Client: The target is an HPt domain-containing protein from Erysipelotrichales, possibly just one domain of it: MMNVKECYEMFGGNYEEIMRLLMTEARVIKYLLKFRKDTCMQELTKALKEERYEDAFRYAHTLKGVSTNLMMERLVVSSCELTEALRHNETDVEDLYNNVKEDYDLIIEAIRCLEEE

The starting nanobody, numbered sequentially along its chain, is: EVQLLESGGGLVQPGGSLRLSCAASGRTLEFFDMAWFRQAPGKERELVSEITDPDYINYADSVKGRFTISRDNSKNTLYLQMNSLKPEDTAVYYCNAFVFEFFSTFGYWGQGTLVTVSS

In silico complex, binder last:
Amino acid sequence: MMNVKECYEMFGGNYEEIMRLLMTEARVIKYLLKFRKDTCMQELTKALKEERYEDAFRYAHTLKGVSTNLMMERLVVSSCELTEALRHNETDVEDLYNNVKEDYDLIIEAIRCLEEE
Amino acid sequence: EVQLLESGGGLVQPGGSLRLSCAASGRTLEFFDMAWFRQAPGKERELVSEITDPDYINYADSVKGRFTISRDNSKNTLYLQMNSLKPEDTAVYYCNAFVFEFFSTFGYWGQGTLVTVSS
């Protein structure tokens, strides 16, 4: 069974900072579960596939904001890079998107392992 | 904007009971994550018990079966019933109210109430 600290280590987050902010592991678990249920990543993927770049920018920016507040430092970096590319109207962003997806998938897998057993 | 006032602390013999209250003003506590923390002299503040909205309750192992957390939304008050008190329960007890939103956090602390368990 994975604990909250191991969960944050797995996805490249800052456990010490999220615990300083939220103060209890129950609170951290609550908001990780809310993150998993959020559809922002799915909508980002759909927007890019449908070439809706203004929508993609808004979803990437939202993902950056949420990841920042949850101390998901790897995802903060990758989502920031994608957000800035979209802000400057770059559309050849598949590599940046793949970095976001990799970091996001680590978080989702860590949350699933946190809940197992 | 939210103010928390603890009461109910005092001196009690081992095996005794106390009920702590945390009355809130300014806003309803119904939708906040609520907790009791304590800090003994020379030690770090530690979680005693919490209610996480919606009504998930947790206790530190050291107090399970002896302490009961509860909330009365009509009185906007959080309680901690402390039974079978031990000298190691001696500490200042703090009420904490917390809500986390995407871009904002709101955390409030009371001033604390002293509990002394001694012969």

Consultant: Every structure and binding effect discussed here is a prediction, and nothing is measured.

Client: The first step is D33T with D53R. The binder's D33, in CDR1, lies against the target's R27 and forms a salt bridge with K30, while D53, in CDR2, has a backbone hydrogen bond to K30. Does the variant hold on more tightly?

Consultant: Seemingly not; its predicted grip loosens greatly, and no reliable pose emerges. Removing two negative charges and adding a positive one probably suits this basic patch poorly. The starting design stays.

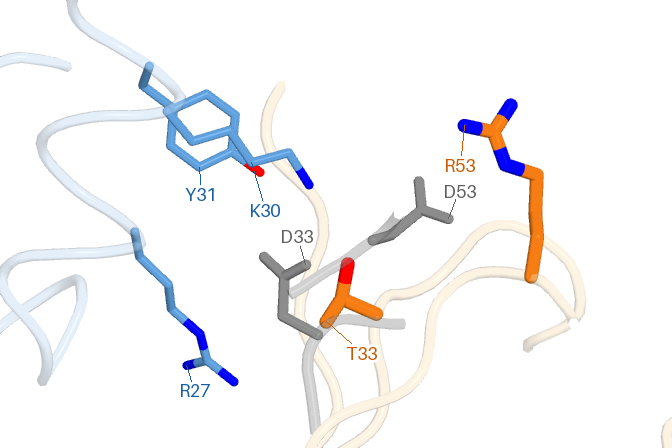
D33T and D53R near the target's R27, K30 and Y31, with old side chains gray, new ones orange and target residues blue. In every panel, a dashed line is a polar contact in that particular model; some don't hold up in repeat predictions, and the text doesn't count them.

Client: Next come E50P, F98V, F100I and F103R. E50, in CDR2, hydrogen-bonds to the target's T24. In CDR3, F98 contacts the target's L21, L22 and R27; F100 meets L22, Y31, N69 and L70; and F103 rests on G65. Is this a worse binder?

Consultant: Yes, it is predicted to bind far worse, with no dependable placement. Three rings and a hydrogen-bonding side chain go at once, so the blame cannot be divided.

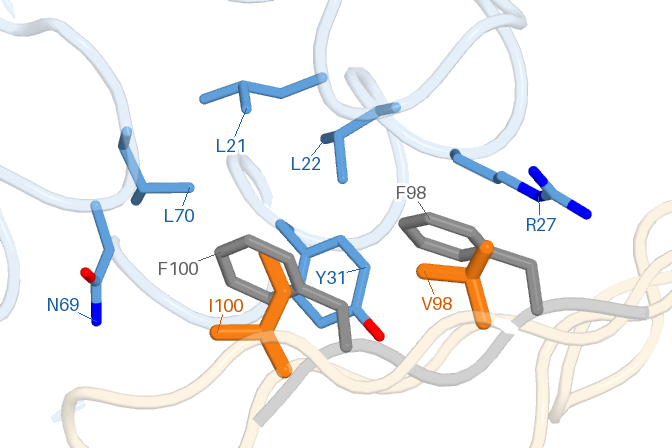
F100I and F98V with the target's L21, L22, R27, Y31, N69 and L70.

Client: How would you classify D33G, A35F, F98N and T105L? Besides the D33 and F98 contacts, the binder's A35 grazes the target's R27, and T105 leans on L21.

Consultant: Strongly detrimental to predicted affinity. The pose is uncertain, but losing both a salt bridge and hydrophobic cover is a plausible cause.

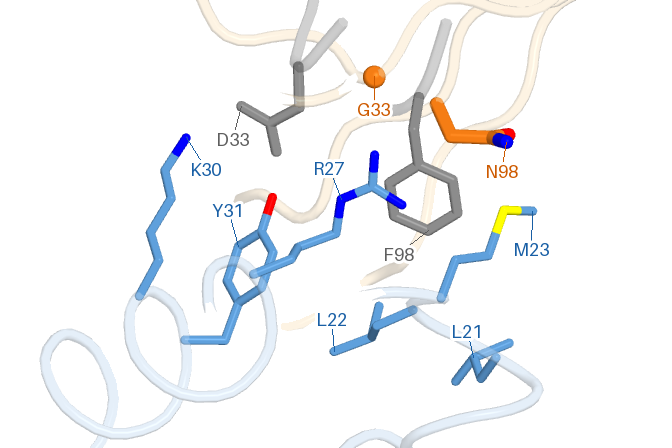
F98N and D33G with the target's L21, L22, M23, R27, K30 and Y31.

Client: Any binding penalty from A35W, F98Y and F103Y? The old residues sit by the target's R27, its L21–L22 patch and its G65, respectively.

Consultant: Yes, a large predicted penalty, with no trustworthy pose. Tryptophan may be too bulky for an alanine's place, or the added hydroxyls may fit poorly.

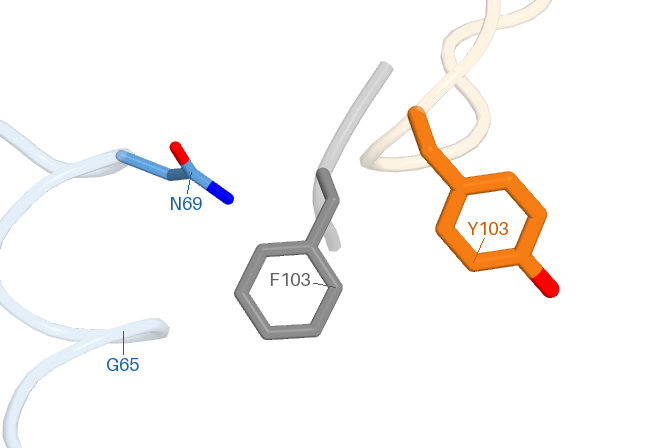
F103Y laid onto the earlier design's pose, beside the target's G65 and N69.

Client: Take D33A, F102W, F103V and T105G. The binder's F102 just brushes the target's N69, and the others touch R27 and K30, G65, and L21, respectively. Is the hold tighter?

Consultant: Seemingly not; the modelled grip is much looser and the placement unresolved. The bridge to K30 is again impossible, though any of these replacements could contribute.

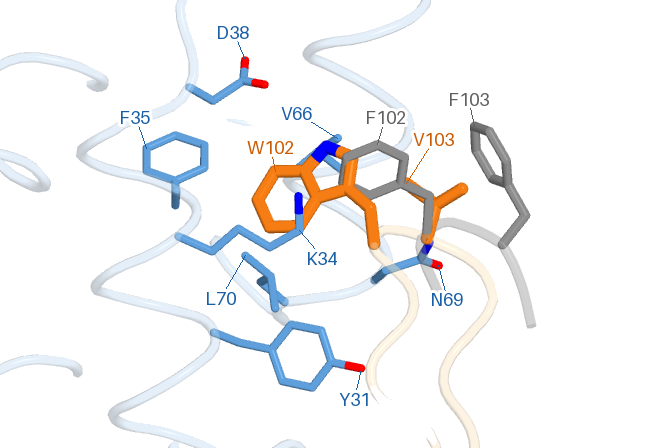
F102W and F103V with the target's Y31, K34, F35, D38, V66, N69 and L70.

Client: E50L and T52R alter CDR2, where E50 bonds to the target's T24 and T52 sits against K30. Does binding get worse?

Consultant: Yes, far worse in the prediction, which finds no firm pose. Leucine cannot keep the side-chain hydrogen bond, and arginine may be repelled by the target's R27 and K30.

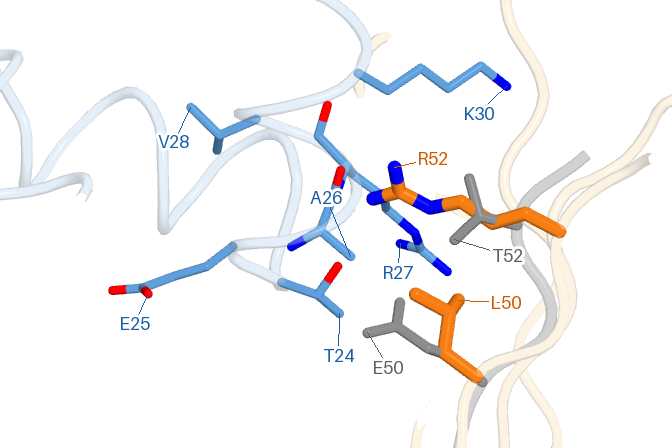
T52R and E50L laid onto the earlier design's pose, near the target's T24, A26, R27 and K30.

Client: What about D33N and T52I, both at residues touching the target's K30: enhancing, neutral or detrimental?

Consultant: Detrimental, with plainly weaker predicted binding and no convincing pose. Asparagine keeps aspartate's shape without its charge, hinting that charge matters, though isoleucine's part is unknown. The starting design remains the best design so far.

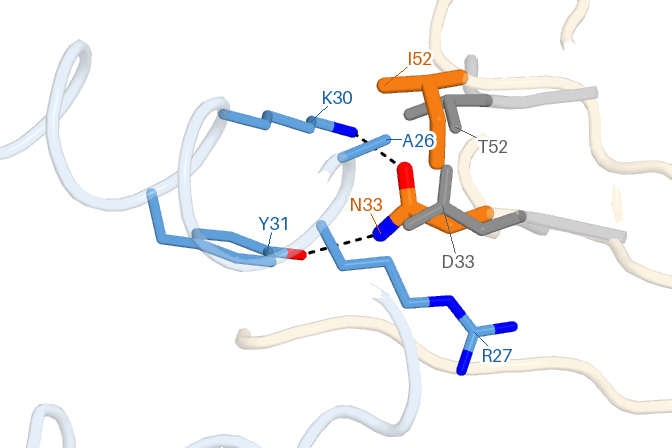
D33N and T52I beside the target's A26, R27, K30 and Y31.

Client: V99Q and G107D replace CDR3 residues with no lasting target contact. Any penalty?

Consultant: None; it's a predicted bonus, and both are carried forward. Q99 still makes no steady contact, D107 grazes the target's M23, and the binder's F98 now also rests on M23. These small differences hardly explain the gain; the loop may simply settle more favorably.

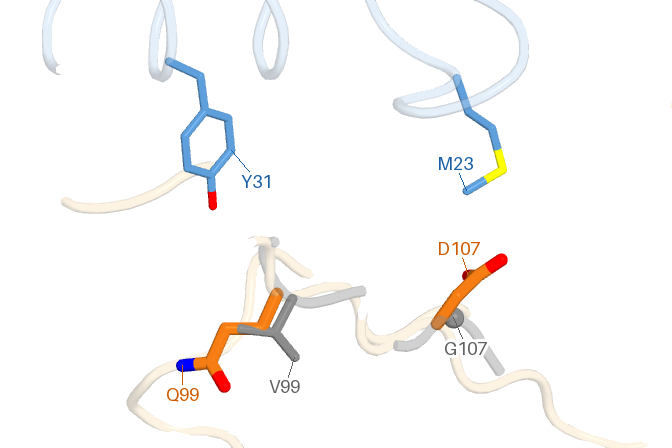
G107D and V99Q with the target's M23 and Y31.

Client: On that design, consider D33G, D53F and F103Y. Both aspartates now form salt bridges with the target's K30, and F103 contacts G65 and N69. Does it hold more tightly?

Consultant: Seemingly not; the computed grip weakens sharply, leaving no credible pose. Depriving the target's K30 of both acidic partners is a likely reason.

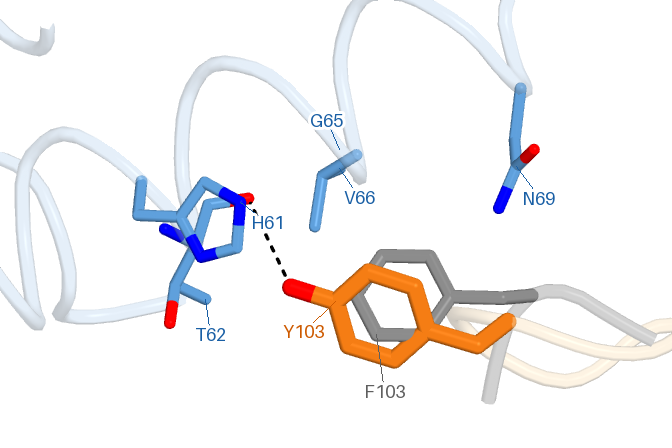
F103Y near the target's H61, T62, G65, V66 and N69.

Client: Now D53H, Y56K, N96S and F103W. D53 pairs with the target's K30, Y56 covers A26, N96 hydrogen-bonds to R27, and F103 meets G65 and N69. Is this worse than the best design so far?

Consultant: Yes, it is expected to bind much worse, and its position is unclear. Charge near the basic patch shifts toward positive, which may hurt, but no single replacement can be blamed.

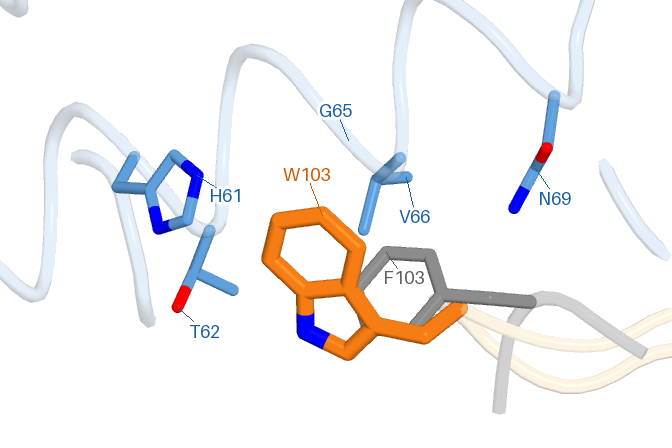
F103W near the target's H61, T62, G65, V66 and N69.

Client: How do you classify D33E with T105S? D33 bridges to the target's K30, and T105 lightly touches L21.

Consultant: Strongly detrimental, by prediction. Yet E33 bridges to both R27 and K30 and hydrogen-bonds to Y31, and the binder's F37 gains contact with M23, while S105 loses its slight touch. The contacts don't explain the drop: more salt bridges need not mean a better design.

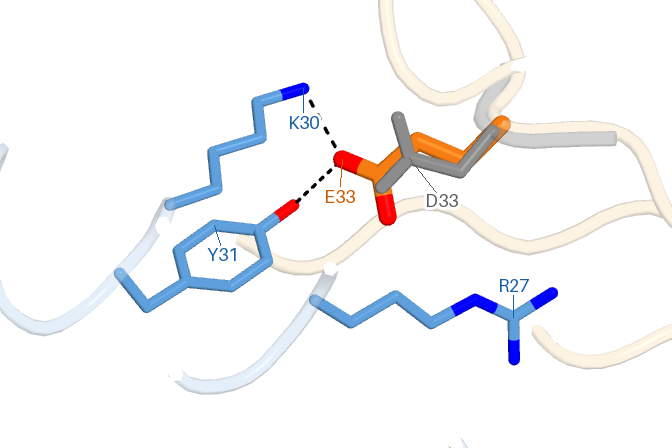
D33E with the target's R27, K30 and Y31.

Client: Any penalty from T52L, F100L and S104V? T52 lies on the target's A26 and K30. F100 contacts L21, L22, Y31, N69 and L70, with a backbone hydrogen bond to Y31. S104 has no stable contact.

Consultant: None; the prediction shows a bonus, and all three join the best design so far. L52 lies against A26 and R27, L100 keeps only the packing and backbone bond with Y31, and V104 stays clear. Leucine at 52 may suit the nonpolar surface of A26 and R27's stem, but the credit is unassigned.

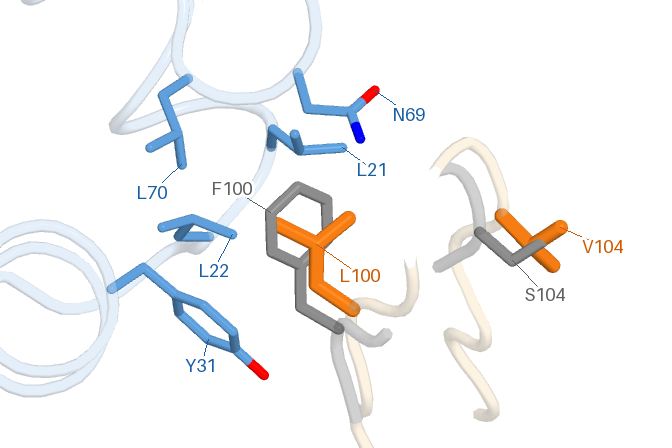
F100L and S104V with the target's L21, L22, Y31, N69 and L70.

Client: From there, take D33Y, L52F, E101K and D107E. D33 bridges to the target's K30, L52 covers A26 and R27, E101 has no regular partner, and D107 skims M23. Is the grip tighter?

Consultant: Seemingly not; it is predicted to loosen greatly, with no settled pose. Two rings may crowd the target's helix, and the binder loses negative charge.

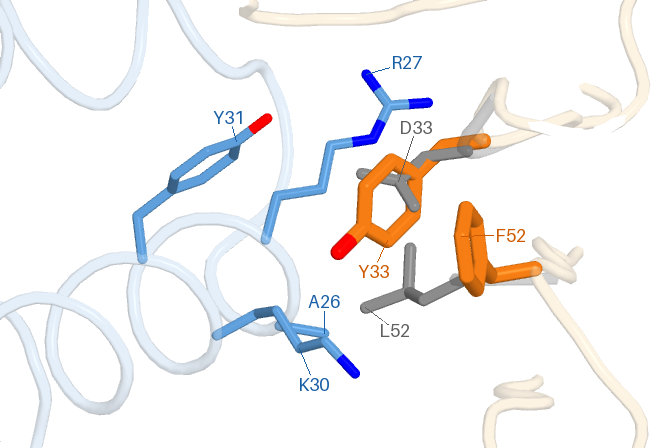
D33Y and L52F beside the target's A26, R27, K30 and Y31.

Client: Is binding worse after P54G and F98L? P54, in CDR2, makes no steady contact, while F98 touches the target's L21, L22 and R27.

Consultant: No, predicted binding is about the same, so neither is kept. G54 stays clear, and L98 retains only L22. The binder's D33 gains contact with R27, while D53 loses its backbone bond to K30. A ring at 98 appears dispensable here, perhaps because leucine still covers L22.

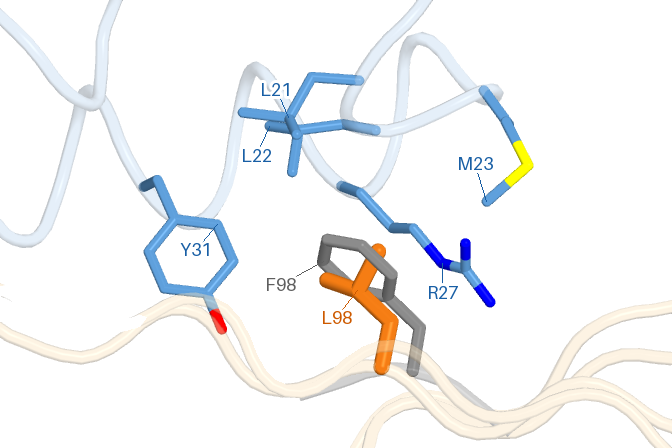
F98L with the target's L21, L22, M23, R27 and Y31.

Client: Classify F102N, F103W, T105A and F106L, all in CDR3. F102 brushes the target's N69, F103 rests on G65, T105 on L21, and F106 has no lasting contact.

Consultant: Enhancing for predicted affinity, and all four are carried forward. W103 nestles among the target's Y31, K34, F35, V66 and L70, with a backbone hydrogen bond to N69. A105 keeps L21, while N102 and L106 make no steady contact. The large indole filling a mostly hydrophobic pocket is the likeliest reason. Still, it is not isolated, and F103W appeared earlier in a much weaker variant, so context matters.

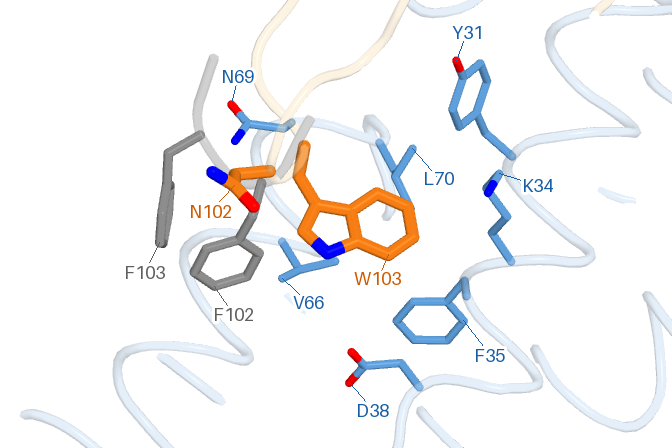
F103W and F102N, with the old binder laid onto the new pose, near the target's Y31, K34, F35, V66, N69 and L70.

Client: Any penalty from D53L and Y56I on that design? D53 has its backbone bond to the target's K30, and Y56 covers A26.

Consultant: Yes, a clear predicted penalty, so they are dropped. L53 only grazes K30, and I56 loses A26. Removing an acid beside the lysine and a ring over the alanine probably loosens this edge.

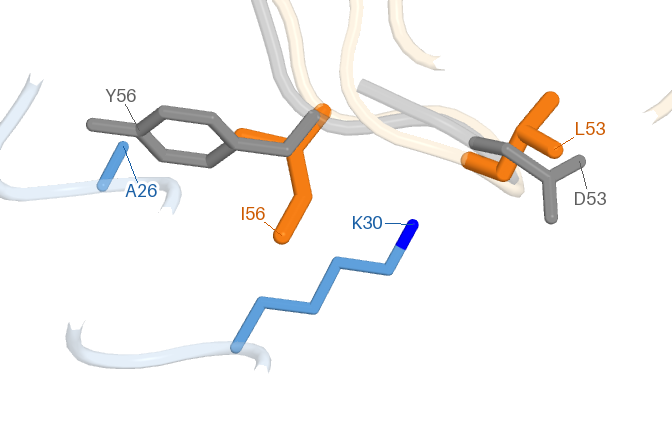
D53L and Y56I with the target's A26 and K30.

Client: Consider D33Q, L52Q, W103Q and D107K. D33 bridges to the target's K30, L52 spans A26, R27 and K30, W103 fills its pocket, and D107 skims M23. Does this hold more tightly?

Consultant: Seemingly not; the modelled grip is far looser. Q33 hydrogen-bonds to R27 and Y31, and Q52 to A26's backbone, but Q103 touches only N69, and K107 merely grazes R20, L21 and M23. The new hydrogen bonds apparently cannot repay the lost salt bridge and emptied pocket.

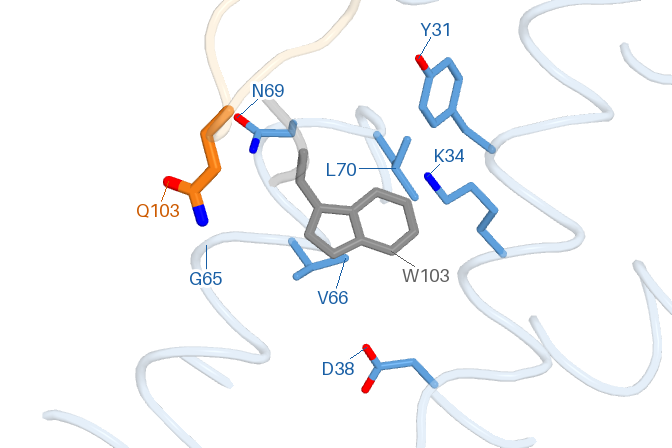
W103Q with the target's Y31, K34, D38, G65, V66, N69 and L70.

Client: Which design is best overall?

Consultant: The one carrying T52L, V99Q, F100L, F102N, F103W, S104V, T105A, F106L and G107D. It is predicted to bind far better than the start, with a confidently modelled interface: EVQLLESGGGLVQPGGSLRLSCAASGRTLEFFDMAWFRQAPGKERELVSEILDPDYINYADSVKGRFTISRDNSKNTLYLQMNSLKPEDTAVYYCNAFQLENWVALDYWGQGTLVTVSS

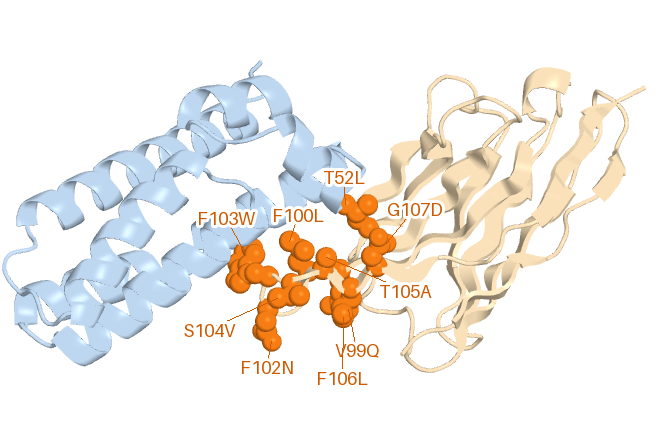
The final complex, with the target pale blue, the binder pale orange and side chains differing from the start as orange spheres.

Client: What does this target want from a binder?

Consultant: The predictions favor acidic residues facing its basic helix and hydrophobic ones alongside. Keep the binder's D33 and D53 by the target's K30: every variant replacing either fares worse, even with glutamate at 33, though neither is ever changed alone. Retain the hydrogen bonds from the binder's E50 to T24 and N96 to R27.

For packing, they favor tryptophan at 103 in the pocket formed by the target's Y31, K34, F35, V66 and L70, leucine at 52 over A26, R27 and K30, and tyrosine at 56 on A26. Position 98 takes phenylalanine or leucine against L22, and leucine at 100 preserves the backbone bond to Y31. The binder's A105 covers L21, while framework residues F37, W109 and L47 rest on the target's M23–T24 loop.

They disfavor positive charge near the target's R27 and K30, bulky rings at binder position 35, and trading hydrophobic packing for polar contacts. Since the replacements come in groups, each preference is an inference.